# A nanobody against a Leadbettera monooxygenase domain protein

The target was an antibiotic biosynthesis monooxygenase domain protein from Leadbettera azotonutricia. The site was a helical stretch from Q87 to D107, together with a neighbouring loop and strand from D113 to I118. It offered a mixture of charged groups, hydrophobic side chains and accessible backbone.

Target sequence: MKPCSCLLYLFSMLIRYNTAITLIRKDYMVKVIATNYLNPDKAKDAEPIFRELIAATRKEKGCIEYRLFKKNGEPGVYVFIEEWESQPILDKHMASEHFTRLIPQIDKFKIKDMGVQILEEFK

The binder was a 121-residue nanobody. Both chains are numbered sequentially, without an antibody numbering scheme.

Starting nanobody: QVQLVESGGGLVQAGGSLRLSCAASGFISSSAVMRWYRQAPGKEREWVAAITRRGGSTYYADSVKGRFTISRDNAKNTVYLQMNSLKPEDTAVYYCNVFNLTNANRYKSYWGQGTQVTVSA

The two are predicted to dock like this:
Amino acid sequence: MKPCSCLLYLFSMLIRYNTAITLIRKDYMVKVIATNYLNPDKAKDAEPIFRELIAATRKEKGCIEYRLFKKNGEPGVYVFIEEWESQPILDKHMASEHFTRLIPQIDKFKIKDMGVQILEEFK
Amino acid sequence: QVQLVESGGGLVQAGGSLRLSCAASGFISSSAVMRWYRQAPGKEREWVAAITRRGGSTYYADSVKGRFTISRDNAKNTVYLQMNSLKPEDTAVYYCNVFNLTNANRYKSYWGQGTQVTVSA
Repeated sequence: MKPCSCLLYLFSMLIRYNTAITLIRKDYMVKVIATNYLNPDKAKDAEPIFRELIAATRKEKGCIEYRLFKKNGEPGVYVFIEEWESQPILDKHMASEHFTRLIPQIDKFKIKDMGVQILEEFK
Repeated sequence: QVQLVESGGGLVQAGGSLRLSCAASGFISSSAVMRWYRQAPGKEREWVAAITRRGGSTYYADSVKGRFTISRDNAKNTVYLQMNSLKPEDTAVYYCNVFNLTNANRYKSYWGQGTQVTVSA
């Protein structure tokens, strides 16, 4: 048995394993629309909390876009338009210190659960 | 519908250890984030640790880093908090939280009723 033959077999196995892992973990950009439904009478009190969340979130690695909009004609409705480099990065955002601290504070103003649309770009 | 039940709390001397468990029933999305919070008497509830369900990535408050370990068993829908080197300042009611993506495409927080941890000097 030649040492080169064993090495080529092992190297081939390592290449195939790494390729399969790469393909399985192929990450796509993730577009998110998150709609927050707040009590219109109290929604202004949540705005400083939103500002802190936005500032901290924009510093996260892999945050491509994080913008908050007031929905015209619907007092108390605030819409995040977000983009993240991958799903694992979005998962990390939702486990971050600022998210885990600030979201429960915003939740106190909500009149219903946050609506979420996770979108894939049509190409 | 998600329900959370914490267990494993109790009385322990400073320097000791406890392991908290939180058993979840109902549908838990792979996108869920599982968390521990605590609340001492007269204080606001504070975040302690988080773990992502999909990737198992862990995050800790500075006050517990190096002493506490969060883990999960997705097959049992259970999250754990191993608490080592406990201090009297760790005395609190500990709450399990799951931030879950529901089948109606909404993120919802679910809270347990809490388990008491008391650390004596």

All structures and effects described here are a structural model's predictions, plausible but never verified by measurement. Each design was made from, and compared with, the best one so far, called the parent.

At the start, the nanobody's CDR1, CDR2 and framework residues Y37 and W47 lay against the target's helical surface. CDR3 reached across to the loop and strand.

## The helical face and its borders

R35K, in CDR1, outperformed the starting design in silico. The arginine had rested against target T100; the lysine kept that contact and added a hydrogen bond to the backbone of target M94. Backbone carbonyls are good partners for an ammonium group, so the new bond plausibly helped, although contacts also shifted elsewhere, with binder Y107 gaining a hydrogen bond to target Q87. This design became the parent.

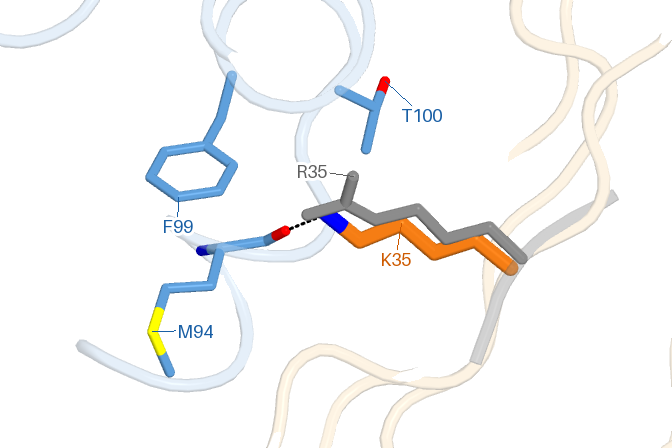
R35K beside target M94, F99 and T100, with the old side chain in gray, the new one in orange and target residues in blue. In every panel, a dashed line is a polar contact in that particular model; some don't hold up in repeat predictions, and the text doesn't count them.

F99M, in the nanobody's CDR3, was predicted to be neutral. The phenylalanine had touched both M94 and F99 of the target, whereas methionine reached only the target's F99. A flexible hydrophobic chain apparently sufficed in this setting, but the substitution was not kept.

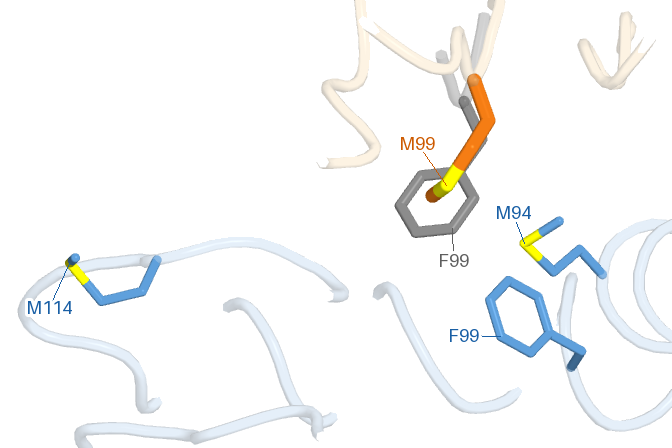
Binder substitution F99M with target M94, F99 and M114.

With L101F, also in CDR3, predicted affinity fell. The leucine had only grazed target I118, and the phenylalanine settled against target V116. Binder N105 gained a backbone hydrogen bond to the strand, but binder S31 and Y107 lost their contacts with target Q87. The larger ring may have displaced its neighbours, and leucine stayed.

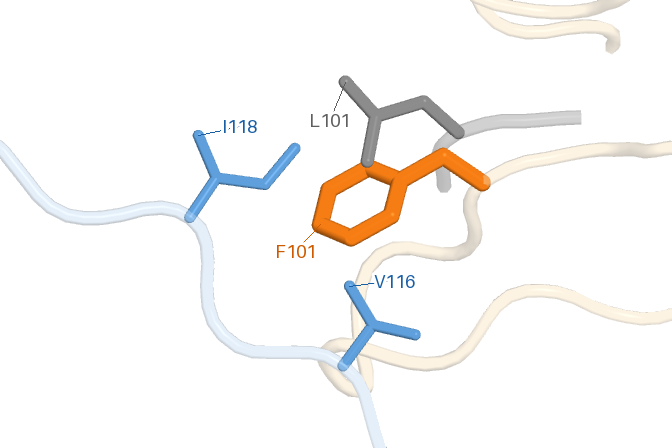
L101F near target V116 and I118.

Y59F, in CDR2, left predicted affinity essentially unchanged. The tyrosine had lain against target A95, and the phenylalanine touched both A95 and K92. The hydroxyl therefore seemed dispensable, but its removal brought no advantage and the parent was retained.

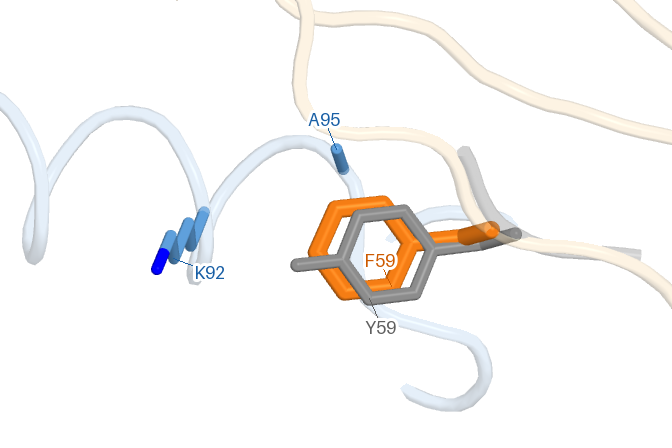
Y59F alongside target K92 and A95.

A50P+G55D, both in CDR2, made the nanobody far more likely to bind, by the model. Proline preserved the alanine's contact with target A95 and extended it to T100. Aspartate formed a salt bridge with target K92, where glycine had made no stable contact. Binder W47 and R54 also picked up target R101 and P88, respectively. Fuller packing, a stiffer backbone and charge pairing could all have contributed, and this comparison could not separate them. Both substitutions were carried forward.

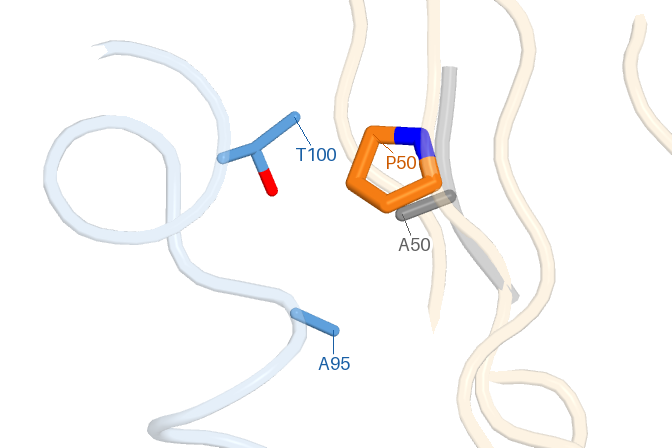
The A50P substitution with target A95 and T100.

Restoring arginine in CDR1 with K35R made no appreciable difference in silico. The lysine had been hydrogen-bonded to target T100 and the backbone of M94. Arginine gave up the T100 bond and leaned on target F99, but it now made the M94 bond that it had lacked in the starting design. Reaching that backbone may thus have mattered more than which basic residue did so. Lysine remained.

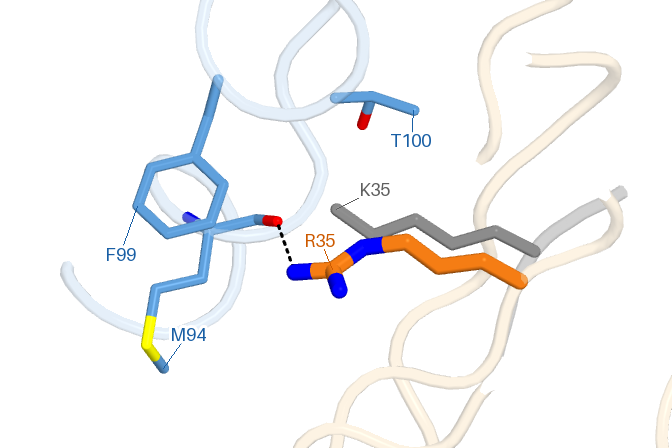
K35R among target M94, F99 and T100.

S57M+L101T was likewise predicted to be neutral. In CDR2, methionine replaced the serine's hydrogen bond to target K92 with nonpolar contact, and binder D55 lost its salt bridge to the same lysine. In CDR3, threonine abandoned the leucine's contact with target I118. The new packing may have offset these losses, and neither substitution was adopted.

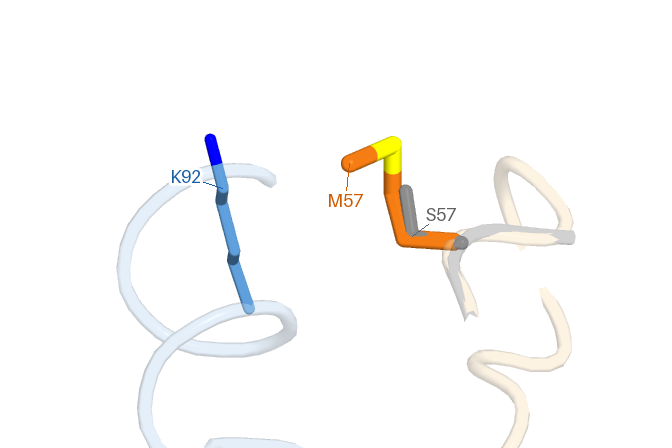
S57M next to target K92.

The CDR1 pair S31N+K35S was predicted to be strongly deleterious. Asparagine maintained the serine's hydrogen bond to target Q87. Serine at binder position 35, however, scarcely reached target T100 and lost the lysine's hydrogen bonds to T100 and the M94 backbone. Removal of the long basic side chain was the likelier cause, although neither substitution was tested alone. The pair was discarded.

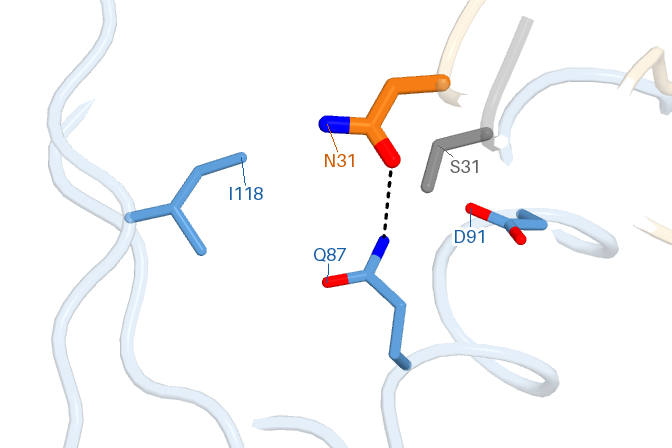
The S31N substitution with target Q87, D91 and I118.

V33Y, also in CDR1, underperformed the parent by a wide margin in silico. Valine had fitted against target M94 and A95. Tyrosine exchanged those contacts for hydrogen bonds to target Q87 and D91, while binder Y37 lost its hold on the T100 backbone and P104 of the target. The ring was probably too large for a closely packed position, and its polar bonds did not compensate. Valine was retained.

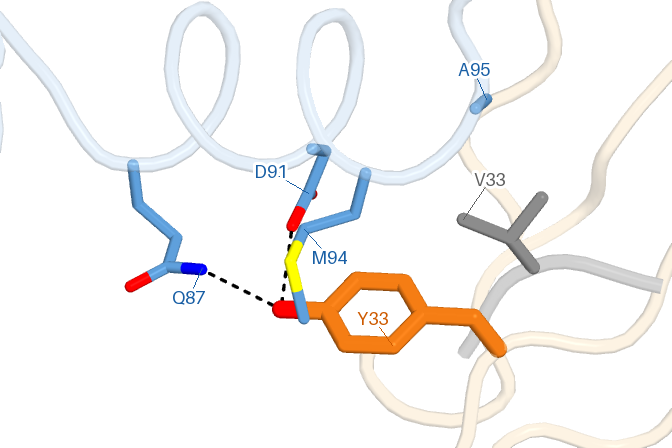
V33Y with target Q87, D91, M94 and A95.

## CDR3 and the target strand

L101A had no clear effect on predicted affinity. Alanine lost the leucine's contact with target I118, while binder Y107 gained a backbone hydrogen bond to target M114 and lost its bond to Q87. Together with the threonine and phenylalanine variants, this suggested that binder position 101 tolerated shrinking better than enlargement. The parent was unchanged.

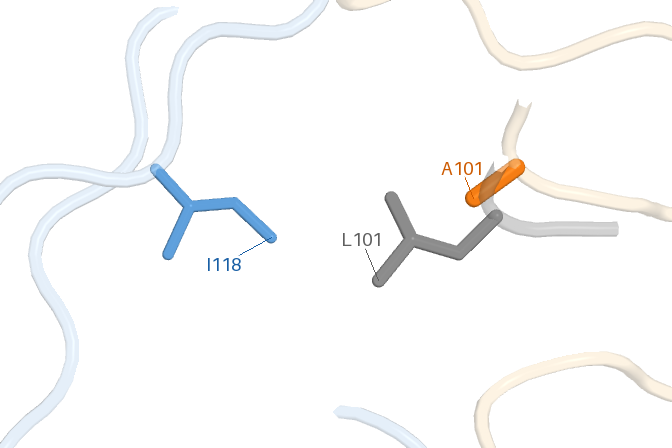
L101A near target I118.

Predicted affinity rose with Y107R. The tyrosine had hydrogen-bonded to target Q87 and touched M94 and V116. Arginine gave up the Q87 bond, lay across target M94, M114 and V116, and paired backbone to backbone with M114. Binder L101 and R106 also gained contacts with target V116 and D113, respectively. No salt bridge appeared for the new arginine, so the benefit may have come from CDR3 seating better along the strand. This design became the parent.

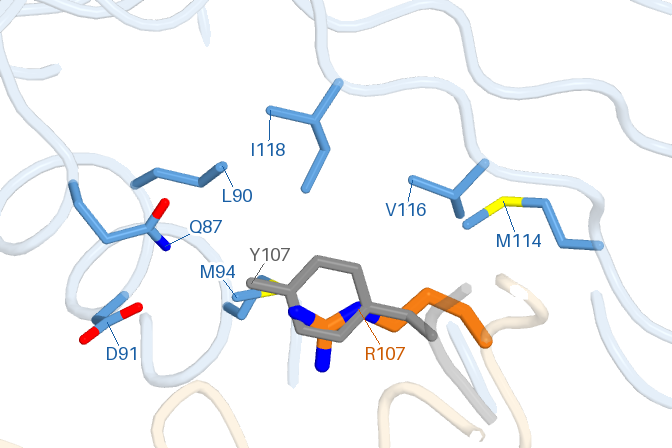
Y107R with surrounding target residues, including Q87, M94, M114 and V116.

R107A performed on a par with that parent in silico. Alanine lost the arginine's side-chain contacts with target M94 and M114, but kept the V116 contact and the backbone bond to M114. Binder S31 and S57 gained hydrogen bonds to target Q87 and K92, respectively. Neither length nor positive charge seemed essential at binder position 107, though arginine was kept.

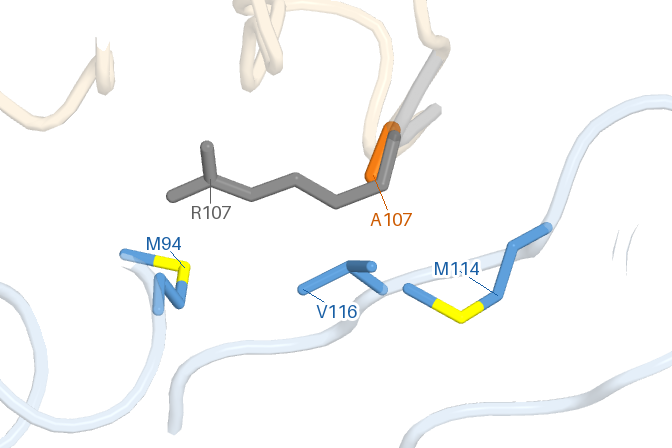
R107A against target M94, M114 and V116.

S109P, further along CDR3, was predicted to be deleterious. Serine and proline both made only marginal contact with target D107, so the contacts did not explain the result. Proline removes a backbone NH and restricts the chain's geometry, which may have suited this loop poorly. Serine stayed.

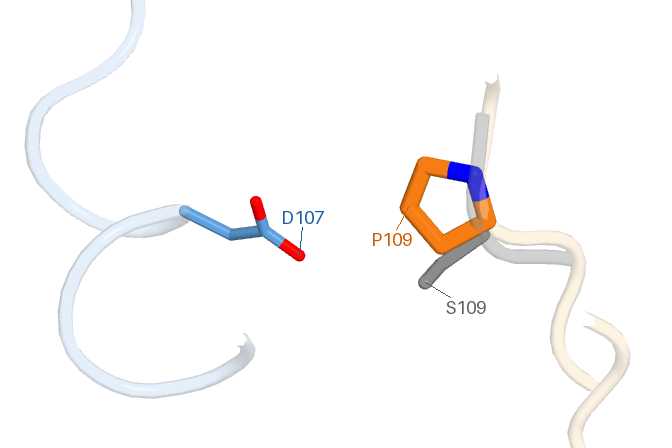
Binder substitution S109P near target D107.

## Charged and hydrophobic patches of the site

D55W, in CDR2, made the nanobody much less likely to bind, by the model. Tryptophan replaced the salt bridge to target K92 with packing against target P88 and D91, and binder K35 lost its packing against target T100. A bulky ring appeared to be a poor replacement for a carboxylate on this charged surface, and it was not adopted.

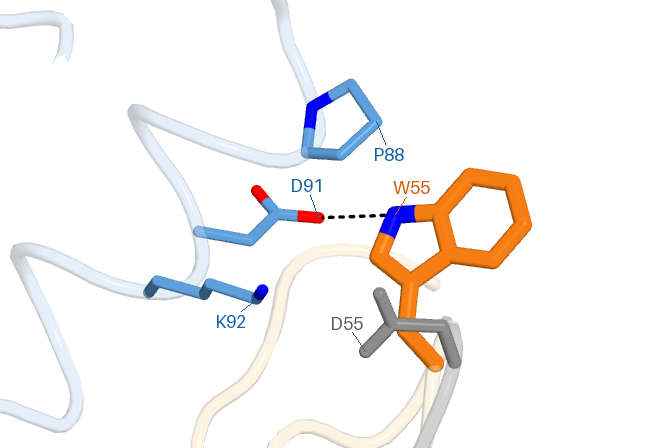
D55W with target P88, D91 and K92.

F99M, repeated on the current parent, underperformed in silico. As before, the binder's methionine kept contact with target F99 but lost target M94. The contacts did not reveal why the same loss now carried a cost. The intervening substitutions may have made the fit more dependent on the ring, which was retained.

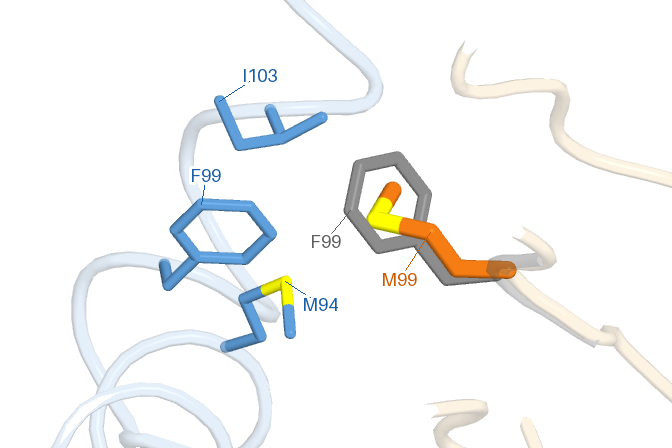
Binder substitution F99M with target M94, F99 and I103.

Predicted affinity fell with D55S, though less steeply than with tryptophan. Serine made no lasting target contact, so the salt bridge to target K92 disappeared, and binder K35 again lost its packing against target T100. Since both a small and a large uncharged residue fared worse, the aspartate's charge probably contributed. The neutral result of S57M+L101T, which also lost the bridge, suggested that its value depended on the surroundings. Aspartate remained.

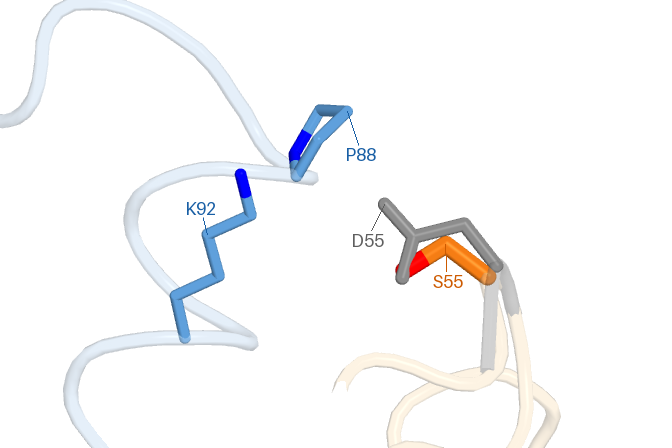
D55S near target P88 and K92.

R107L, in CDR3, was less likely to bind than the parent, by the model. Leucine reproduced the arginine's contacts with target M94, M114 and V116, including the backbone bond, but binder L101 lost touch with V116. Because alanine had been tolerated, loss of charge was an unconvincing explanation. Branched or aromatic bulk here may have hindered the seating of the loop, and arginine was kept.

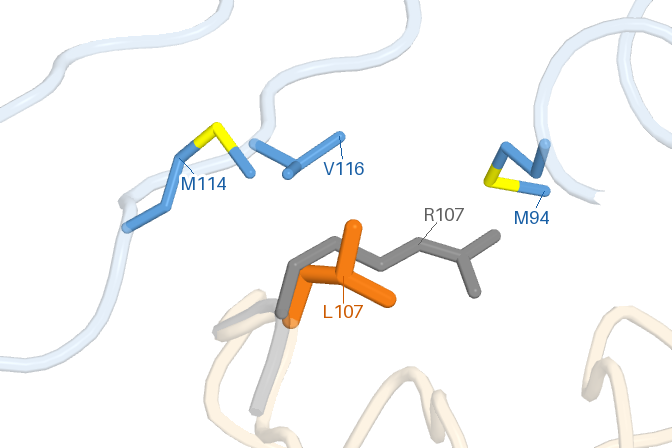
R107L against target M94, M114 and V116.

## The assembled interface

The best design carried R35K+A50P+G55D+Y107R. It far outperformed the starting nanobody in silico, and its interface was predicted with confidence.

Final nanobody: QVQLVESGGGLVQAGGSLRLSCAASGFISSSAVMKWYRQAPGKEREWVAPITRRDGSTYYADSVKGRFTISRDNAKNTVYLQMNSLKPEDTAVYYCNVFNLTNANRRKSYWGQGTQVTVSA

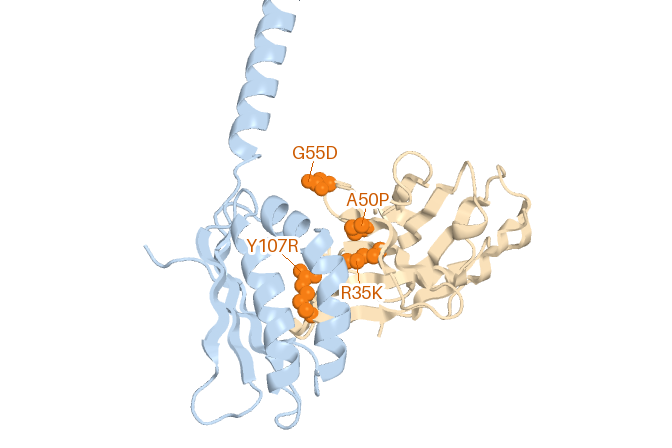
The whole final complex, with the target in pale blue, the binder in pale orange and side chains that differ from the start as orange spheres.

## What the target asked of a binder

On the helical face, the predictions favoured compact binder residues, V33 and P50, over target A95, although proline was never tested alone. They favoured phenylalanine at binder position 99, against target M94 and F99, and a long basic residue at 35 that reached the M94 backbone. Framework Y37 and W47, which were never varied, covered the region from target E97 to P104. Complementary charges completed this face, with binder R54 paired to target D91 and binder D55 to target K92.

Along the loop and strand, the favoured design used backbone hydrogen bonds from binder N105 to target V116 and from binder R107 to target M114, with binder R106 and K108 engaging target D113. Arginine or alanine suited binder position 107, and position 101 accepted leucine or something smaller.

The predictions argued against large aromatic residues at binder positions 33, 55 and 101, tyrosine or leucine at 107, proline at 109 and loss of the acid at 55. Methionine at 99 was at best neutral, and a short side chain at 35 was probably harmful.